Substitutions in a nanobody against a Chromobacterium adenine methyltransferase

The starting design is a nanobody that sits on a mostly helical face of its target, an adenine methyltransferase from Chromobacterium. All structures and outcomes here come from model predictions, not experiments. Numbering is sequential along each chain, with no antibody scheme.

Target: MADLSEQVHFSSKTDEWPTPQELFDQLHAEFGFTLDVCATPENAKCERFFTREQDGLAQDWGRDVVWMNPPFGHQIKLWMAKAYCSSIDGALVVCLVPARTDTRWFHRHALKAAEIRALDKRLRFDGAKAKAPFPAVLVVYKPGENGQCKLSAYKVPGAGGRAHEIKGGE

Starting design: QVQLVESGGGLVQPRGSLRLSCAASGFTSKYLLISWYRQAPGKEREMVSTIFFNSNSKNYSDSVKGRFTISRDNAKNTVYLHMNSLKPEDTAVYYCNAESEDDDPWGQGTQVTVSS

Here is the predicted structure of the unmutated complex.
């Protein structure tokens, strides 16, 4: 039942996929994030953050350097549109989202970005025992550079795991 | 389901003005993104302007920035596109599109013609 153990932490009922800390740290070293727009007090990656109750979609993101890991459900299109609009107003927004290049939101919103970075392997989201059952991508909105849509590879940090402790987490 | 009705198109002289309306009904989400698109004959449909229904976030394409203004009237569930300094290249069918959690409907379009 190896395939079953690899799936133990994924549920079709959850849209929340907590950001891997090593990935965030690598991006933070590059971008210097100041605002996390989709957080809880327990998982926030920045000192400034918006919770679900505060509702990041309704907030002004200013000229912050924004980390956005939105719920991976049907609201993604609204988050991507907000990220684009906010970058027109001066924010830099780095989005971690599923690599769903076949969706309307990818074509309408993601392809307007400055960069799209293809991750070089599947992510193990924080708290998961196995890699996600979907590929992810980084979408980077930058004031003045949107529309260039430069595609590049991005190296996901981290080491392979030990089979016993990270059996579902390879 | 969200339904959209556009109105306000017509014939106008260069440097003239028009106001398009997009009346939205049937939405149940507090998050509704309304966009104006336009399509000239033989060209791809292109985004013109976007507004969030329940926030002040909005944007414009480069070709209309400074000439067009998007706004909303929440009491009427209506989004407006105020078009000023119109040019012949603005001639197109203008479409309203909504994005919500469940549905992304289009209106039937309204023709704007800028004559020389």
């Amino acid at each position: 039942m190896a395939d079953l153990s690899e799936q133990v932490h994924f549920s079709s009922k959850t849209d929340e996929w907590p950001t891997p800390q090593e990935l965030f740290d690598q991006l933070h070293a590059e971008f210097g994030f100041t605002l996390d727009v989709c957080a809880t007090p327990e998982n926030a990656k920045c000192e400034r953050f918006f919770t679900r109750e505060q509702d990041g979609l309704a907030q002004d993101w200013g000229r912050d350097v924004v980390w956005m890991n939105p719920p991976f459900g049907h609201q993604i299109k609204l988050w991507m549109a907000k990220a684009y609009c906010s970058s027109i107003d001066g924010a830099l927004v780095v989005c971690l989202v599923p690599a769903r290049t076949d969706t309307r939101w990818f074509h309408r919103h993601a392809l307007k970005a400055a960069e799209i970075r293809a991750l070089d392997k599947r992510l193990r989201f924080d708290g998961a025992k196995a890699k996600a059952p979907f590929p992810a991508v980084l979408v980077v909105y930058k004031p003045g550079e949107n529309g260039q849509c430069k595609l590049s590879a991005y190296k996901v940090p981290g080491a392979g795991g030990r089979a016993h402790e990270i059996k579902g987490g390879e | 389901q969200v339904q959209l009705v556009e109105s306000g198109g017509g014939l106008v002289q260069p440097r003239g003005s028009l106001r398009l309306s997009c009346a939205a009904s049937g939405f149940t989400s507090k998050y509704l993104l309304i966009s104006w698109y336009r399509q000239a004959p033989g060209k791809e449909r292109e985004m013109v302007s976007t507004i969030f229904f329940n926030s002040n976030s909005k944007n414009y394409s480069d070709s209309v920035k400074g000439r067009f203004t998007i706004s909303r009237d929440n009491a009427k569930n209506t989004v407006y596109l105020h078009m000023n300094s119109l040019k012949p290249e603005d001639t197109a069918v203008y479409y309203c599109n909504a994005e919500s959690e469940d549905d992304d409907p289009w209106g039937q379009g309204t023709q704007v013609t800028v004559s020389s």

The binder's CDR1 lies near target D55, L57 and L78, with binder K30 forming a salt bridge to D55. CDR2 covers the helix bearing target A81, K82, Y84 and C85. The acidic CDR3 meets target K77, R104, R108 and H109. Each design is made from, and compared with, the best design so far.

1. Binder L33 rests against target A81, and binder N59 against Y84 and C85. Would you expect L to Y at position 33 and N to G at position 59 to loosen the binder's hold? Prediction: yes, it loosens. No reliable placement emerges. Tyrosine may crowd the helix, while glycine offers it no side chain, but the effects cannot be separated.

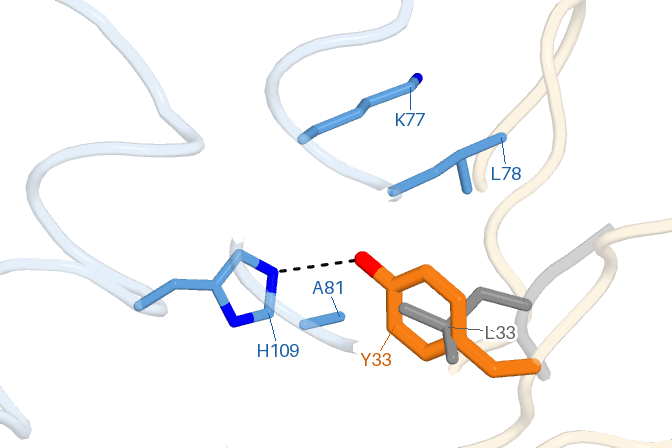
L to Y at position 33 near target K77, L78, A81 and H109, with the old side chain gray, the new one orange and target residues blue. Only one of the repeated predictions is pictured each time, with dashes for its possible hydrogen bonds; the discussion ignores those that don't recur across predictions.

2. Binder D102 only grazes target H74. Suppose we introduce D to S at position 102: what happens to binding? Prediction: it stays about the same. Serine makes no lasting contact, and this peripheral charge seems dispensable. The starting design stays.

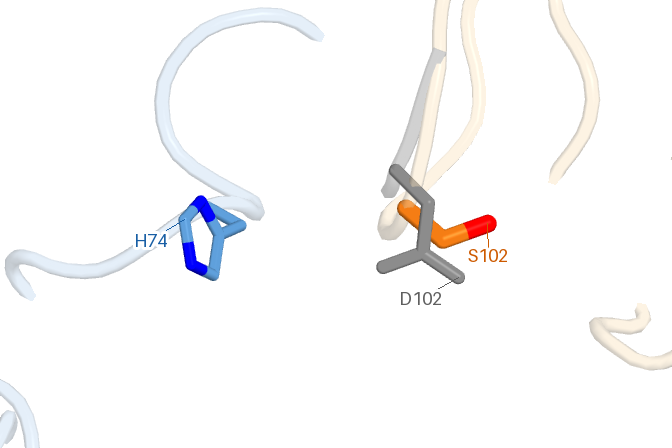
D to S at position 102, beside target H74.

3. Binder E99 forms a salt bridge with target R108 and a hydrogen bond with H109. With E to K at position 99, should we expect improvement? Prediction: no, a steep decline. The binder has no dependable position on the target. Lysine probably replaces attraction with repulsion in this positively charged patch.

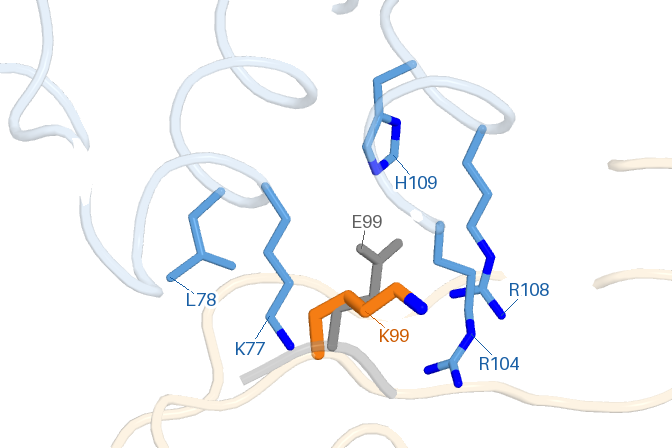
E to K at position 99, overlaid on the earlier pose, with target K77, R104, R108 and H109.

4. Binder F52 lies against target A81 and K82. Would F to W at position 52 weaken the hold? Prediction: no, it is roughly unchanged. Tryptophan keeps those partners and reaches L78, but binder L33 loses its contact with A81. Gain and loss may cancel, and the substitution is not kept.

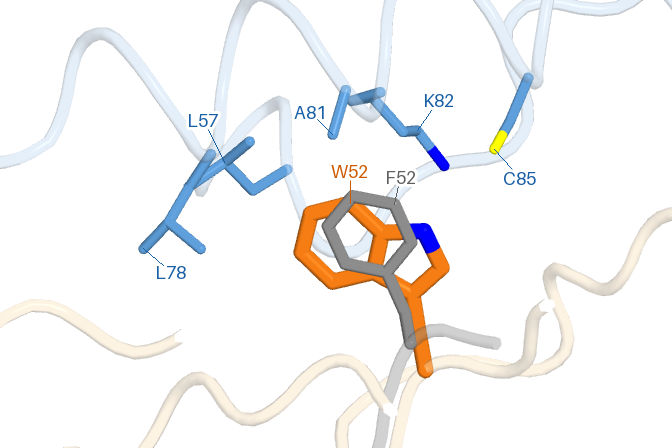
F to W at position 52, with target L78, A81 and K82.

5. Binder L33 and F52 both touch target A81, and F52 also meets K82. What happens to binding with L to A at position 33 and F to Q at position 52? Prediction: it falls sharply. The model finds no convincing arrangement. Shrinking one hydrophobic side chain and making its neighbor polar probably strips away too much of the surface covering this helix.

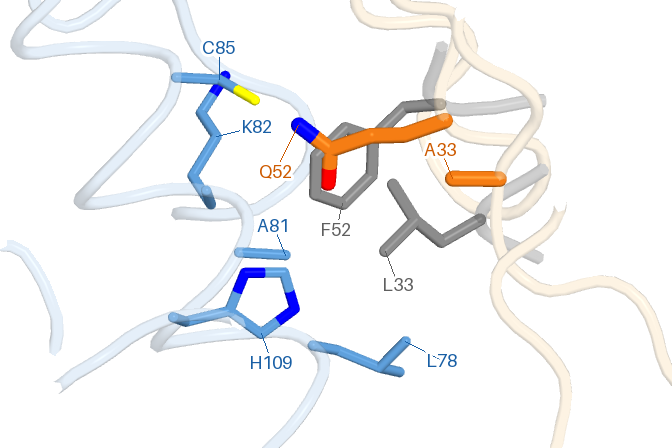
L to A at position 33 and F to Q at position 52, with target L78, A81 and K82.

6. Binder F52 contacts target A81 and K82, binder N59 contacts Y84 and C85, and binder D103 skims K77. Should F to S at position 52, N to I at position 59 and D to W at position 103 improve the binder? Prediction: no, expect a decline. The binder moves: S52 only brushes L78, I59 keeps Y84, and W103 finds no stable partner. Binder Y31, L33 and S57 also lose contacts. The missing bulk at 52 may contribute, though it is not isolated.

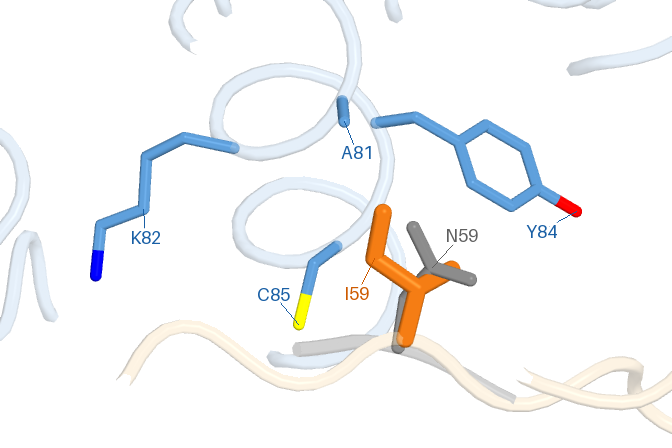
N to I at position 59, the old binder overlaid on the new pose, with target Y84 and C85.

7. Binder S57 hydrogen-bonds to target K82. Would you expect S to N at position 57 to loosen the hold? Prediction: no, it tightens. Asparagine keeps that bond, adds one to D89, and nestles against K82 and C85. Its longer side chain ends in an amide that both donates and accepts hydrogen bonds, which likely suits neighboring basic and acidic residues. This becomes the best design so far.

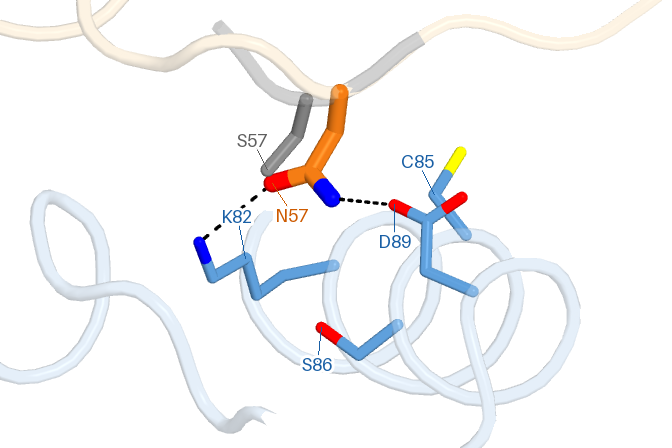
S to N at position 57, with target K82, C85 and D89.

8. Binder E99 engages target R108 and H109, binder E101 hydrogen-bonds to Q75, and binder D104 forms salt bridges with target K77 and R104. Take E to D at position 99, E to D at position 101 and D to G at position 104: what happens to binding? Prediction: it drops greatly. In a changed orientation, D99 lies against L78, D101 pairs with K77, and G104 has no persistent contact. Binder D102 picks up R108, but CDR1 loses its salt bridge to D55 and its packing with L57 and L78. The reach of these acids may matter alongside their charge.

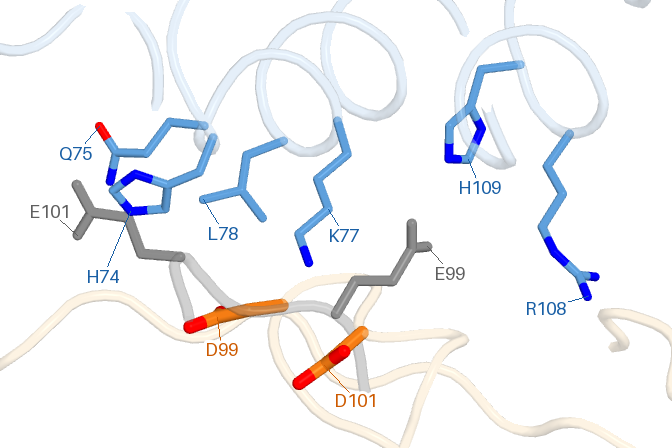
E to D at positions 99 and 101, with target Q75, K77, L78 and R108.

9. Binder F52 still covers target A81 and K82. Should we expect F to V at position 52 to help? Prediction: no, binding declines. Valine touches C85 instead, and binder D104 no longer nestles against K77. Valine is hydrophobic but probably too short to fill this space, so phenylalanine stays.

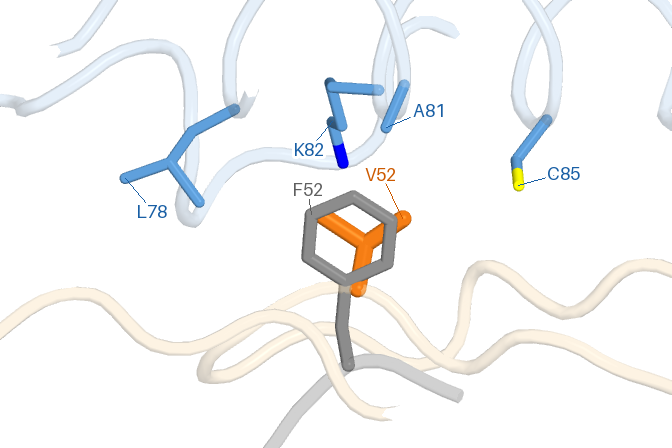
F to V at position 52, with target A81, K82 and C85.

10. Binder L33 now only brushes target L78, A81 and H109, while binder S55 grazes L57, A58 and K82. Would L to V at position 33 and S to A at position 55 loosen the hold? Prediction: no, it tightens. V33 touches L78 lightly, and A55 settles against A58. A small nonpolar side chain plausibly suits that alanine better than a hydroxyl, though either substitution could be responsible. Both carry forward.

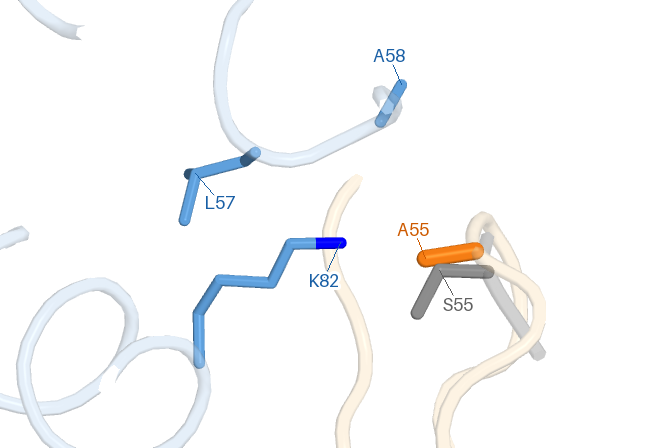
S to A at position 55, with target L57, A58 and K82.

11. Binder Y31 hydrogen-bonds to target D55 and lies against it, L57 and L78. Binder F52 covers A81, K82 and C85, and binder N54 skims A58. What happens with Y to R at position 31, F to L at position 52 and N to T at position 54? Prediction: binding increases. R31 forms a salt bridge with D55 and a hydrogen bond with Q75, L52 keeps K82 and C85, and T54 rests on A58. Binder V33 now meets L78 and A81, and binder N59 gains Y84. Charge pairing and a snugger fit may both help. All three are kept, with the credit undivided.

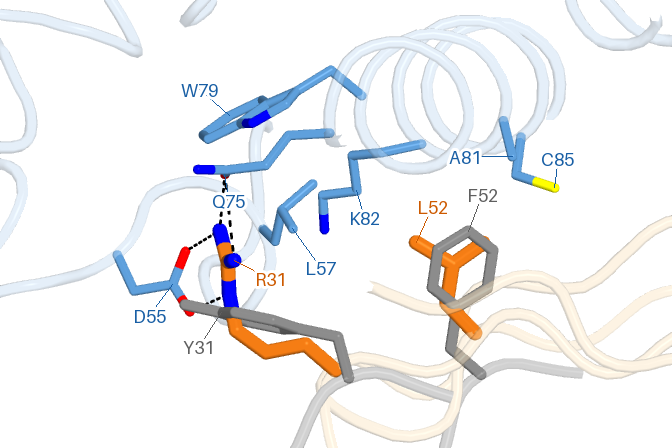
Y to R at position 31 and F to L at position 52, with target D55, Q75, K82 and C85.

12. Binder R31 holds target D55 and Q75, binder A55 touches A58, and the backbone of binder S100 hydrogen-bonds to K77. Should R to Y at position 31, A to Y at position 55 and S to D at position 100 bring improvement? Prediction: no, a large decline. Y31 rests against L57 without the salt bridge. Y55 and D100 keep their predecessors' contacts, but binder N57 loses its bond to K82. Lost charge pairing and crowding at 55 are plausible causes.

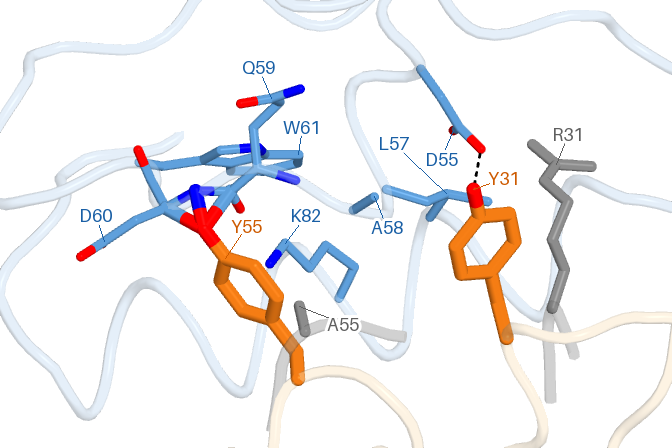
R to Y at position 31 and A to Y at position 55, with target D55, L57 and A58.

13. Binder R31 pairs with target D55 and Q75, binder V33 meets L78 and A81, and binder N59 lies along Y84, C85 and I88. Would R to W at position 31, V to D at position 33 and N to G at position 59 weaken the hold? Prediction: yes, severely. No trustworthy binding geometry results. Together they remove a salt bridge partner, put charge against a nonpolar patch and delete a contacting side chain, and any of these could matter.

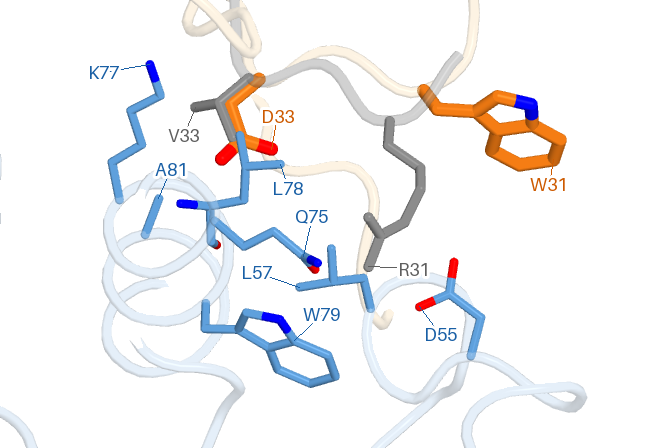
R to W at position 31 and V to D at position 33, overlaid on the earlier pose, with target D55, L78 and A81.

14. Binder R31 forms a salt bridge with target D55. Binder E99 forms one with R108 and also contacts K77 and H109. What do R to Q at position 31 and E to Y at position 99 do to binding? Prediction: it decreases greatly. Q31 hydrogen-bonds to D55 and touches L57. Y99 lies against K77, R108 and H109, still bonded to H109, while binder N59 loses Y84. These neutral contacts apparently cannot replace the charge pairs.

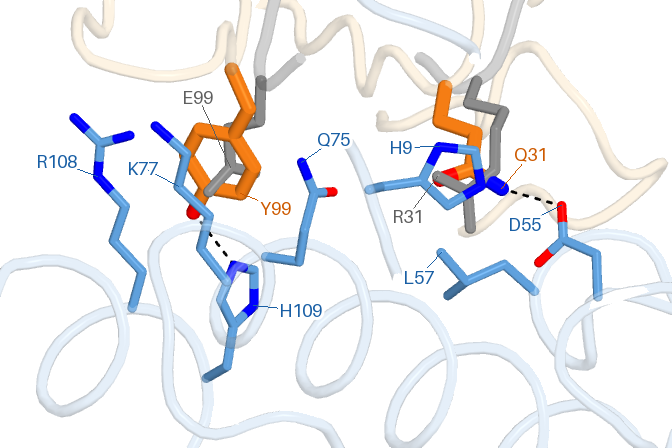
R to Q at position 31 and E to Y at position 99, with target D55, R108 and H109.

15. Binder N57 hydrogen-bonds to target K82 and D89, and binder N59 touches Y84, C85 and I88. Should we expect N to W at position 57 and N to I at position 59 to improve the design? Prediction: no, it is much worse. W57 lies against K82 and C85 without the hydrogen bonds, I59 keeps only C85, and binder L52 trades K82 and C85 for target L57. Hydrophobic bulk seems a poor replacement for these amides.

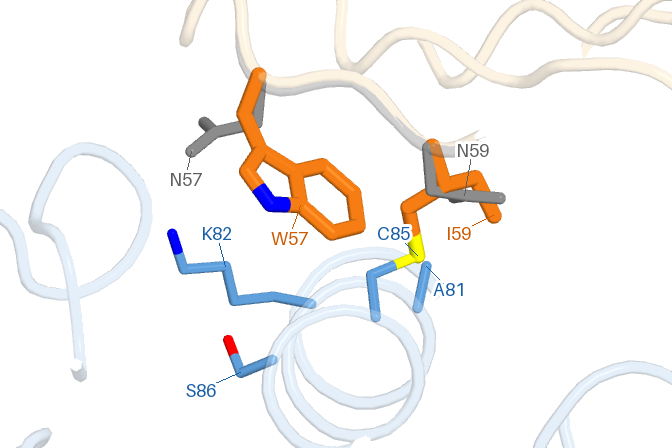
N to W at position 57 and N to I at position 59, the old binder overlaid on the new pose, with target K82 and C85.

16. Binder A55 sits against target A58, and binder N59 against Y84, C85 and I88. Would A to L at position 55 and N to K at position 59 loosen the hold? Prediction: yes, markedly. L55 meets A58 and target Q59, and K59 keeps the old partners, though binder N57 no longer nestles against K82. The contacts do little to explain so large a loss.

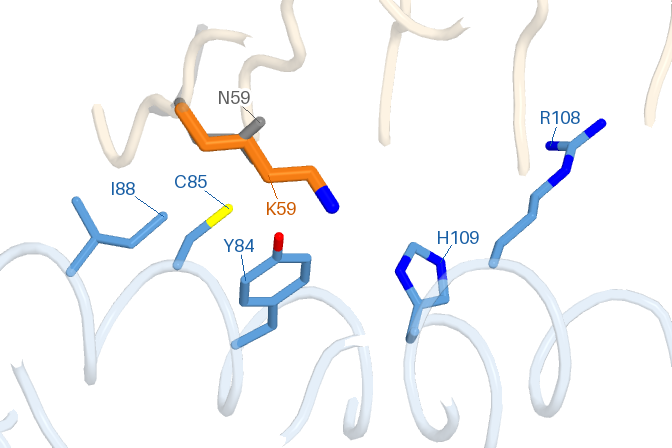
N to K at position 59, with target Y84, C85 and I88.

17. Binder E99 engages target K77, R108 and H109, and binder S100 bonds to K77 through its backbone. What happens with E to Q at position 99 and S to K at position 100? Prediction: binding decreases. Q99 only grazes its surroundings, while K100 keeps the backbone bond. Binder D104 switches its salt bridge from K77 to R108, and binder D103 gains a backbone bond to K77. A less acidic loop probably suits this basic patch less well.

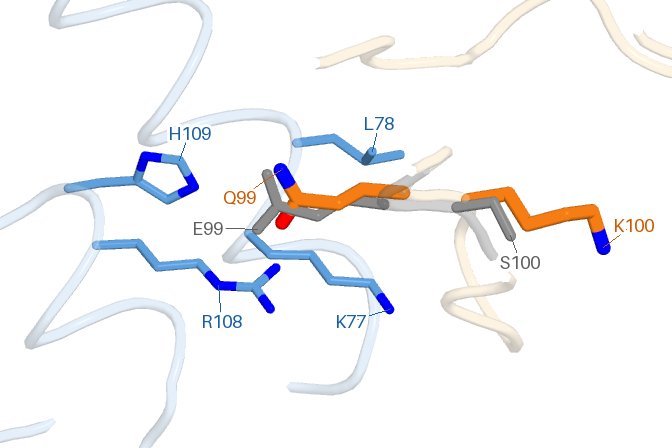
E to Q at position 99 and S to K at position 100, with target K77, R108 and H109.

The best overall is design 11, which combines R31, V33, L52, T54, A55 and N57. It is predicted to bind far better than the starting design, with a confidently modelled interface.

Final design: QVQLVESGGGLVQPRGSLRLSCAASGFTSKRLVISWYRQAPGKEREMVSTILFTANNKNYSDSVKGRFTISRDNAKNTVYLHMNSLKPEDTAVYYCNAESEDDDPWGQGTQVTVSS

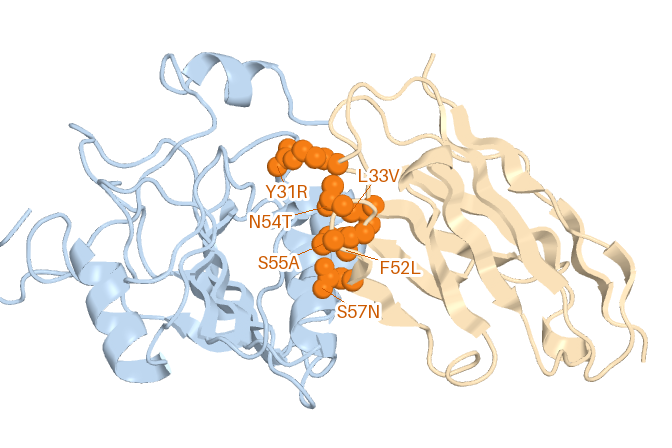
The final complex, target pale blue and binder pale orange, with side chains that differ from the start as orange spheres.

The predictions favor a binder with matching charges on either side of a modest hydrophobic center. In CDR1, they favor arginine at 31 facing target D55 and Q75. In CDR3, they favor glutamate at 99 facing R108 and H109, supported by binder N97 at R108 and by binder D104 and the backbone of position 100 at K77. The center takes valine at 33 against L78 and A81, and a hydrophobic residue of about leucine's size or larger at 52. Small side chains at 54 and 55 suit target A58. Asparagine at 57 links K82 and D89, while asparagine at 59 lies along Y84, C85 and I88.

The clearest things to avoid are a positive charge at 99 and a side chain as short as valine at 52. The predictions also disfavor losing arginine at 31, putting charge at 33, adding bulk at 55 and replacing either asparagine at 57 or 59, although those warnings rest on combined substitutions.